Client: The target is a DUF4180 domain-containing protein from Alphaproteobacteria: MKVVELPKSGPLLSTEADAIDVIGSLYGEDADWIAIPVERMASDVWQLKTRLAGLFVQKLLNYRLHPAFIGDLSAEIAASDALRDYVRECNRRRDVLFVPTRAELDALL

The starting antibody Fv is: VH: QVQLVESGGGLVKPGGSLRLSCVSSGFTSKYFISSWVRQAPGGGLEWVANIKTLIGAIYYVDSVKGRFTSSRDNTKNSLFLQLNSLRAEDTGIYYCTRMGLEGFNWGQGTLVTVSS VL: DVVLTQSPLSLPVILGQPASISCRSSQSLLSRMGFTDLNWFQQRPGQSPRRLIYKVSNRDSGVPERFSGSGSGTDFTLEISRVEAEDVGIYYCMQNTQNTFTFGQGTKVEIK

A model of the two together, with the target as the first chain:
């Protein structure tokens, strides 16, 4: 399993067009997983009614690129039953992961 | 309309240095691959370096490793290529390119001549 | 390293007739993402290159329909269905399956 990790700083990701940009930028890396610090996502992504998270993630999965979101979303999860359930289901399926650290990601792969 | 403009080419003796610049404008994509591609007189295209903005990674063709260094200044939409320890074989037109949502774009090129 | 070999290297053509350029790769260009990352570029005399075709068969924006790409695995073809005077130039295949990209040698297309 090859993991490519994004830097913690940079332009924010949110849309399906951003996912297309991500896919195009990874040519040659042979990545199976992209580790995305949660700080790299626009905050409204975690409001699931926007559909941003679902569209972003599904676009990556269609191209066999698995996102792993690295960091702390406990405040967002506490504020949203929908996000909590989404995170739980993703982690149960293991094709999209939410983990606190890169080391914990590596332990699961 | 998108645009890439290279500058900084010139005539230099073997062992010398040049710094090439590429200024971009009109692009809206957040992530892309920038590249330097060169073309010897009467010759084909050779990829020199890839700069992937998403991950901040830079890759070089083996023949220039240790001699060429690329960098990017996002505040000025500028890509740079520092050419050190130049050899006659480095002579050519150097193009800046950008691959992303706006397609595959090329600048006009800047000429580097390495000659005694 | 991926080596791309074009044939022919020189292609004299007759206006209005078809033309075909071959590109062979030393290894499969199928990426882990399920794409075949083979591109075709055109360089007209005195101009910068421009992309014609990406991912084997997709025409880039503004590229005339007379250009088409095909192939799979290691063997690829660019076709011009009816050559026009503006098609004179050098054509390159290129792969972007690696961190360092590679070009074929080029095929010079000239009007006979």
């Amino acid at each position: 399993m090859k993991v490519v990790e994004l830097p913690k700083s940079g332009p924010l990701l949110s849309t399906e067009a951003d996912a297309i940009d991500v896919i195009g930028s990874l040519y040659g890396e042979d990545a199976d997983w992209i580790a995305i610090p949660v700080e790299r996502m626009a905050s409204d992504v975690w409001q699931l009614k926007t559909r941003l998270a679902g569209l972003f993630v599904q676009k990556l999965l269609n191209y066999r690129l698995h996102p792993a979101f690295i960091g702390d979303l406990s405040a967002e999860i506490a504020a949203s039953d929908a996000l909590r359930d989404y995170v739980r289901e993703c982690n149960r399926r293991r094709d999209v992961l939410f983990v606190p650290t890169r080391a914990e990601l590596d332990a699961l792969l | 309309q998108v645009q890439l403009v290279e500058s900084g080419g010139g005539l230099v003796k073997p062992g010398g240095s040049l710094r090439l610049s590429c200024v971009s404008s009109g692009f809206t994509s957040k992530y892309f691959i920038s590249s330097w591609v060169r073309q010897a007189p009467g010759g084909g295209l050779e990829w020199v370096a890839n700069i992937k903005t998403l991950i901040g990674a830079i890759y070089y063709v083996d023949s220039v490793k240790g001699r060429f260094t690329s960098s990017r200044d996002n505040t000025k939409n500028s890509l740079f290529l520092q050419l050190n320890s130049l050899r006659a074989e480095d002579t050519g037109i150097y193009y800046c390119t950008r691959m992303g949502l706006e397609g595959f774009n090329w600048g006009q090129g800047t000429l580097v001549t390495v000659s005694s | 390293d991926v080596v791309l070999t074009q044939s022919p290297l020189s292609l004299p053509v007759i206006l209005g007739q078809p033309a075909s350029i071959s590109c062979r790769s030393s290894q499969s260009l199928l990426s882990r993402m399920g794409f075949t990352d083979l591109n075709w570029f055109q360089q007209r005399p005195g101009q910068s290159p421009r992309r014609l075709i990406y991912k084997v068969s997709n025409r880039d924006s503004g590229v005339p329909e007379r250009f088409s790409g095909s192939g799979s695995g290691t063997d690829f073809t660019l076709e011009i269905s009816r050559v026009e005077a503006e098609d004179v130039g050098i054509y390159y295949c290129m792969q972007n399956t690696q961190n360092t990209f590679t070009f074929g040698q080029g095929t010079k297309v000239e009007i006979k």

Consultant: Every structure and change in binding here is computed by a model, not measured.

Client: Numbering each chain sequentially, would the VH K52I mutant, in CDR-H2, outcompete the starting design for the target?

Consultant: No, it is predicted to lose badly. VH K52 forms a salt bridge with target E29 and a hydrogen bond to the backbone of target Y27. Isoleucine can make neither, and the mutant has no reliable pose, suggesting that the lysine anchors this target loop.

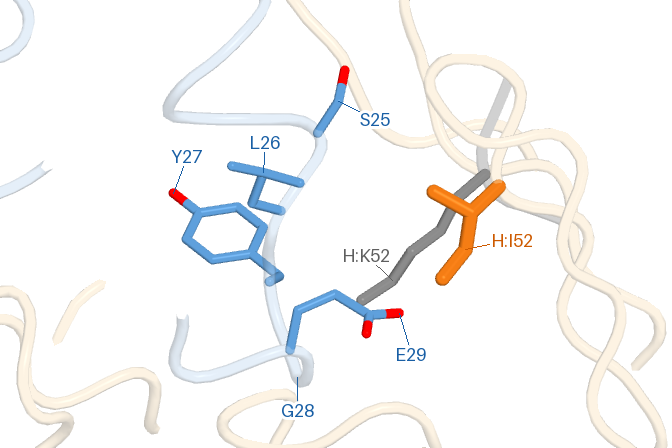
VH K52I beside target Y27 and E29, with the old side chain gray, the new one orange and target residues blue. Throughout, dashed lines are the polar contacts of just the one model drawn; only those that persist from model to model count as bonds in the text.

Client: How do you rate VH Y31W, in CDR-H1?

Consultant: Harmful, by the prediction. Tyrosine hydrogen-bonds to target R40 and the backbone of P11. Tryptophan still rests against target P11, L13 and D21 but drops both bonds, and VH K30 loses some contacts too. A larger ring apparently cannot replace the hydroxyl.

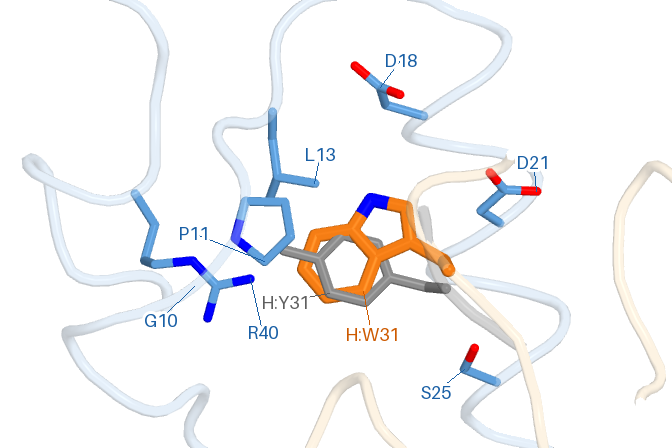
VH Y31W with target P11, L13, D21 and R40.

Client: After VH Y59M, does the binder attach better?

Consultant: No, it is expected to attach less well. This CDR-H2 tyrosine hydrogen-bonds to target E29, while methionine finds no lasting contact. VL R32 gains a bond to target D30, but losing a partner for the E29 carboxylate probably matters more.

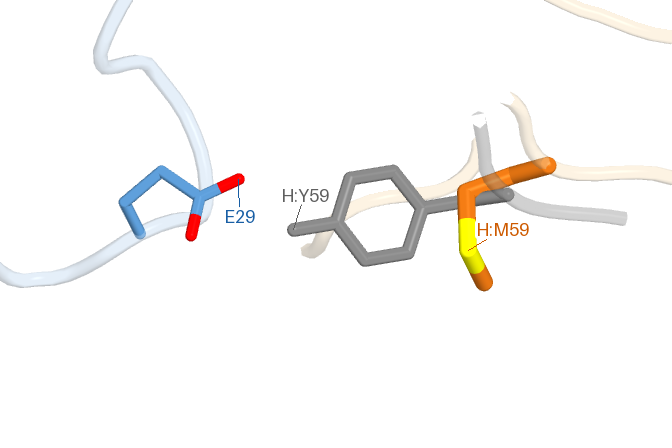
VH Y59M with target E29.

Client: Would VH L54Y outcompete the working design, which is still the starting one?

Consultant: No, the model puts it far behind. This CDR-H2 leucine nestles among target L6 and the helix residues V22, S25 and L26, a mostly hydrophobic patch. With tyrosine, no dependable pose emerges. I infer that the ring is too bulky for the space.

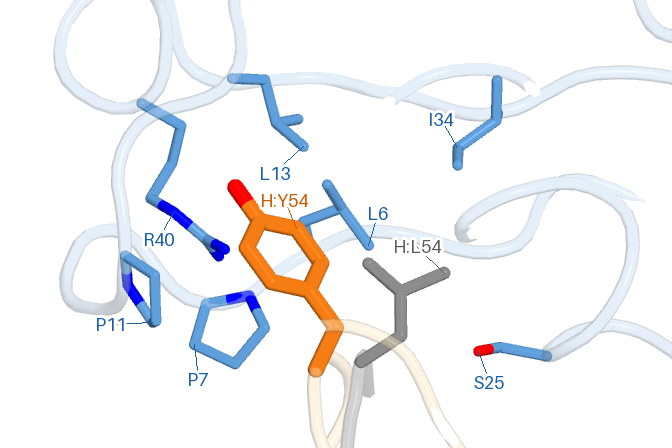
VH L54Y laid onto the earlier design's pose, near target L6, S25, I34 and R40.

Client: What is your rating of VH L54N?

Consultant: Very harmful, in the model. Asparagine is close to leucine in size, yet the pose is again uncertain. Putting a polar amide against target L6, V22 and L26 is probably costly, so size alone seems insufficient.

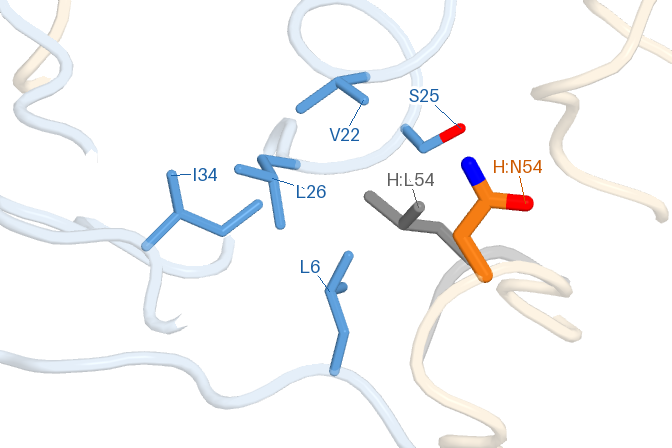
VH L54N laid onto the earlier design's pose, near target L6, V22, S25 and L26.

Client: Does VL T97I, in CDR-L3, make the binder attach better?

Consultant: Yes, it is predicted to, and the swap enters the working design. Both threonine and isoleucine only graze target G28, so direct contacts don't explain the gain. VL M33 and VL K55 newly engage target Y63, which may reflect an indirect adjustment of the loops.

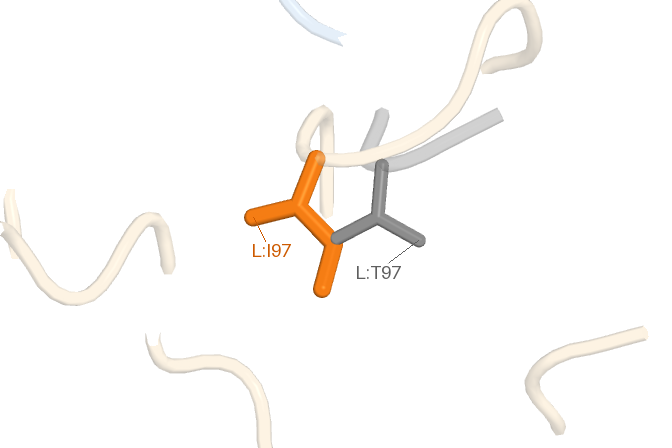
VL T97I, with no target residue close enough to be drawn.

Client: Would adding VH L54F beat that working design?

Consultant: No, it is expected to lose by a wide margin. Phenylalanine keeps target L6, V22 and S25 and trades L26 for I34. Across the interface, VL M33 comes away from target I23, Y27 and Y63. The ring is suitably hydrophobic, but accommodating it may shift the whole binder.

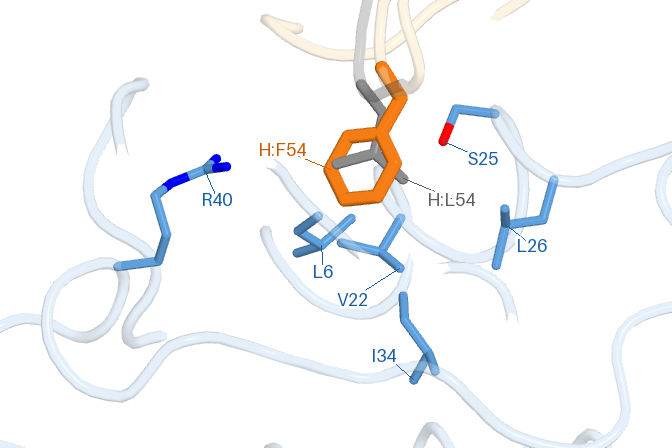
VH L54F among target L6, V22, S25, L26 and I34.

Client: Rate VH K30S, in CDR-H1.

Consultant: Harmful, the prediction says. Lysine lies against target P11, hydrogen-bonds to the backbone of L12 and forms a salt bridge with D18. Serine merely brushes target D21, and VH Y31 and VH I33 also lose contacts. Lysine's reach and charge likely steady this whole stretch.

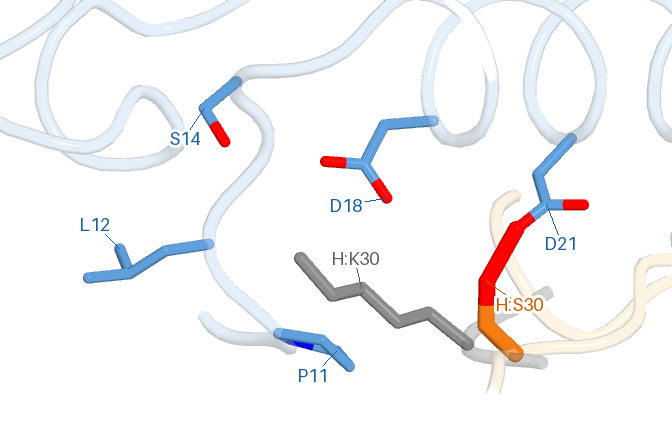
VH K30S with target P11, L12, D18 and D21.

Client: Is attachment better with VL M33R, in CDR-L1?

Consultant: Yes, modelled attachment improves, and the swap is kept. Methionine lies against target I23, L26, Y27 and Y63. Arginine retains Y63, adds L65 and hydrogen-bonds to the backbones of target A31 and R64. Neighbouring VL R32 also gains a salt bridge with target D30. A long side chain with a donor tip seems to suit these loop backbones.

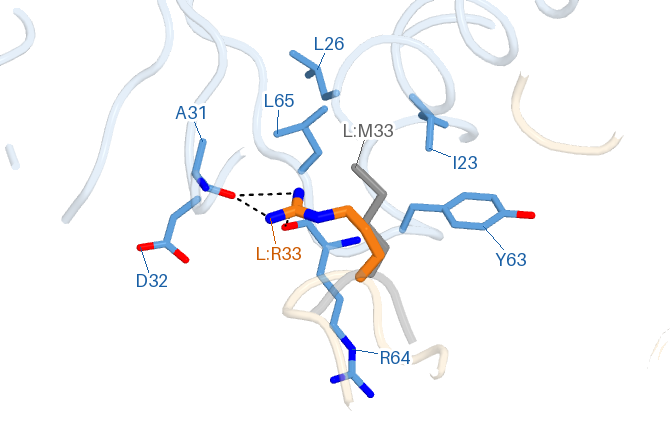
VL M33R with target A31, Y63, R64 and L65.

Client: Would VL N99R, in CDR-L3, outcompete the working design with its two swaps?

Consultant: Yes, it is predicted to win, so it is carried forward too. Asparagine touches target G28 and hydrogen-bonds to E29. Arginine lies along E29 and forms a salt bridge with it, while its backbone bonds to that of G28. Pairing charges with this acidic loop plausibly explains the gain, despite a few contacts lost elsewhere.

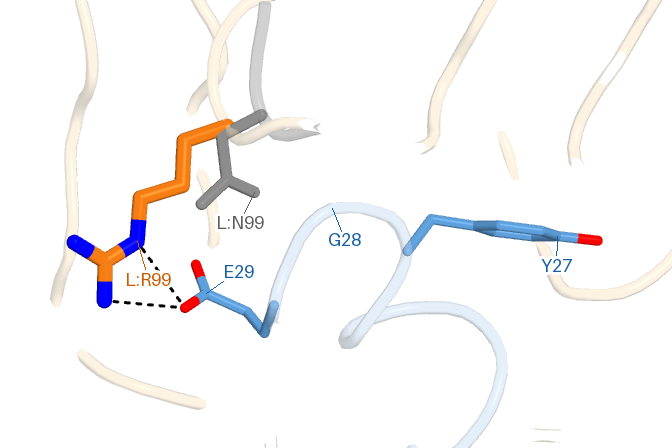
VL N99R with target Y27, G28 and E29.

Client: How does VH L54S rate on that background?

Consultant: Harmful, as computed. Serine hydrogen-bonds to target S25 but gives up leucine's packing against L6 and V22, and VH I55 loses target V4. One polar bond seems poor compensation for leaving a hydrophobic patch uncovered. The predicted penalty is milder than for the other swaps here, though the background differs.

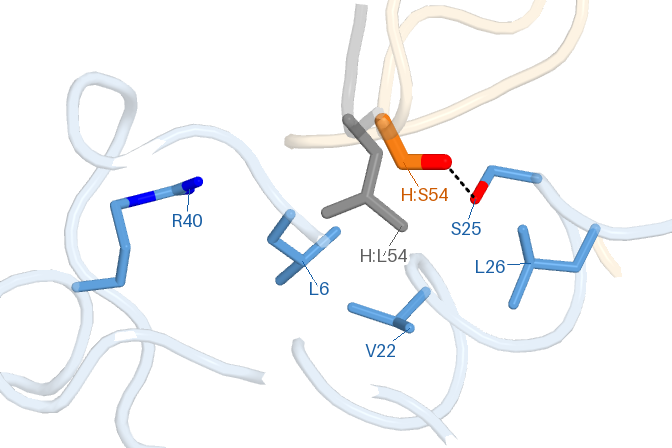
VH L54S with target L6, V22 and S25.

Client: With VH I33L, in CDR-H1, does the binder hold on better?

Consultant: No, its predicted hold is much weaker. Isoleucine fits against target S25 and Y27, whereas leucine hardly reaches either. VH L101, in CDR-H3, also loses target I23 and G24 on the helix. These side chains are isomers, so the position of the branch probably decides the fit.

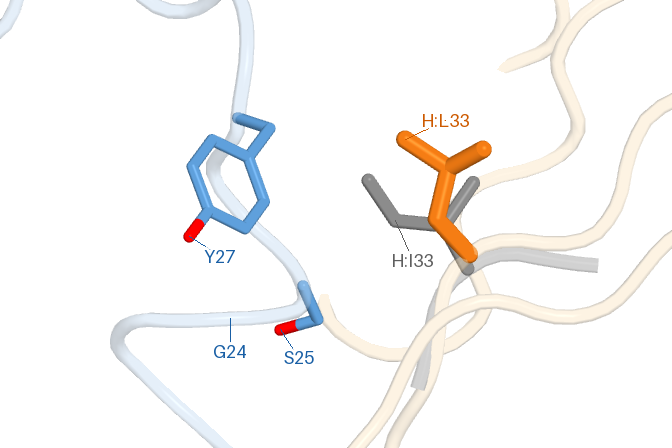
VH I33L with target G24, S25 and Y27.

Client: Would VL Q98E, in CDR-L3, win against the working design?

Consultant: No, the model has it losing heavily. Either residue just skims target G28, so direct contacts explain little, though VH L101 again loses target I23 and G24. One possibility is that the added negative charge is repelled by target E29 and D30, which follow G28.

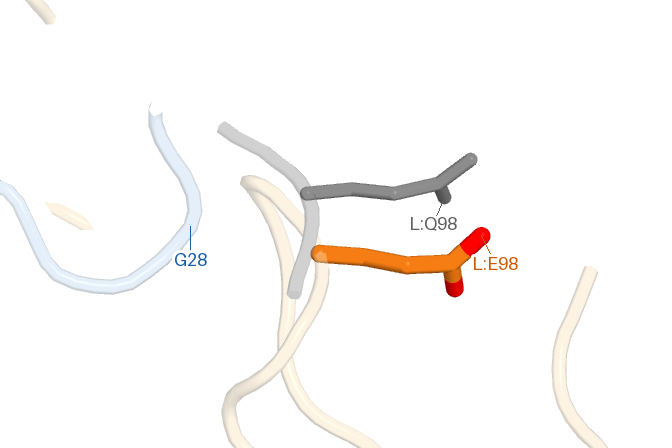
VL Q98E with target G28.

Client: Your rating for VH S29L, in CDR-H1?

Consultant: Neutral, according to the model, so the serine stays. It has only a glancing contact with target D21, while leucine packs against that residue, and a few contacts appear elsewhere. A hydrophobic side chain probably gains little by covering an aspartate.

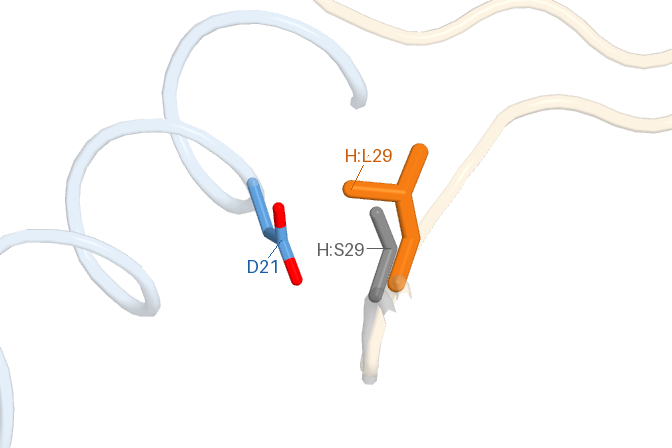
VH S29L with target D21.

Client: Does the binder attach better after VH Y31L?

Consultant: No, it is expected to attach far less well. Leucine touches target P11, D21 and V22 but loses L13 and the hydrogen bonds to P11, D21 and R40. VH K30 loses contacts as well. Tryptophan kept a ring and the L13 contact and carried a smaller predicted penalty, so both ring and hydroxyl appear to contribute.

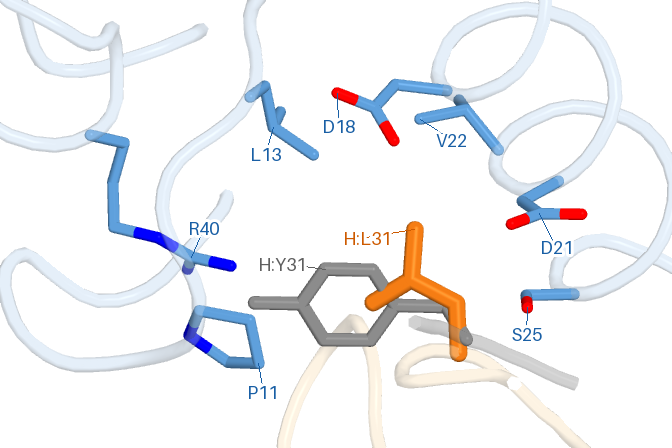
VH Y31L with target P11, L13, D21, V22 and R40.

Client: Which design is best overall?

Consultant: The one carrying VL M33R + T97I + N99R, with VH unchanged. It is predicted to bind far better than the start, and the model is confident of its interface. Its sequence is: VH: QVQLVESGGGLVKPGGSLRLSCVSSGFTSKYFISSWVRQAPGGGLEWVANIKTLIGAIYYVDSVKGRFTSSRDNTKNSLFLQLNSLRAEDTGIYYCTRMGLEGFNWGQGTLVTVSS VL: DVVLTQSPLSLPVILGQPASISCRSSQSLLSRRGFTDLNWFQQRPGQSPRRLIYKVSNRDSGVPERFSGSGSGTDFTLEISRVEAEDVGIYYCMQNIQRTFTFGQGTKVEIK

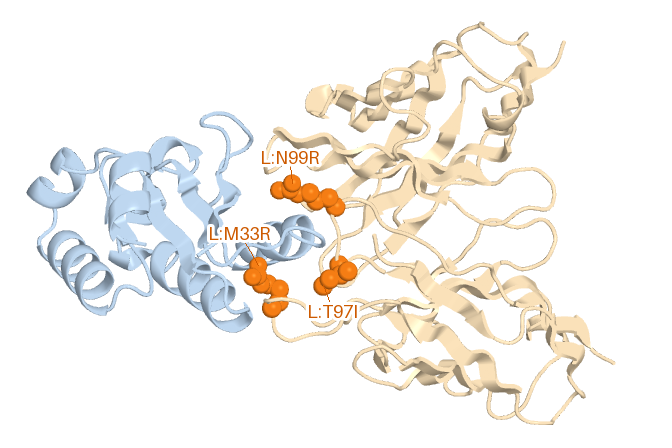
The whole final complex, with the target pale blue, the binder pale orange and the side chains that differ from the start as orange spheres.

Client: What does this target want from a binder?

Consultant: The predictions favor positive charges and hydrogen-bond donors around the target's acidic loop. VH K52, VH Y59 and VL R99 converge on target E29, VL R32 pairs with target D30 and D32, and VL R33 reaches the backbone at target A31 and Y63. At the start of the helix, they favor the long, charged VH K30 for target D18, and a ring with a hydroxyl at VH 31 for target P11, L13 and R40.

For packing, they favor close-fitting aliphatic side chains: leucine at VH 54 against target L6, V22 and S25, and isoleucine at VH 33 against target S25 and Y27. VH L101 and VL F35 lie against target Y27 and Y63, though neither is tested by a swap. Isoleucine is preferred at VL 97 for unclear reasons, and extra bulk at VH 29 makes little predicted difference.

They argue against aromatic or polar residues at VH 54, moving the branch at VH 33, removing the donors at VH 30, 31, 52 or 59, and placing an acid at VL 98 beside the target's acidic loop.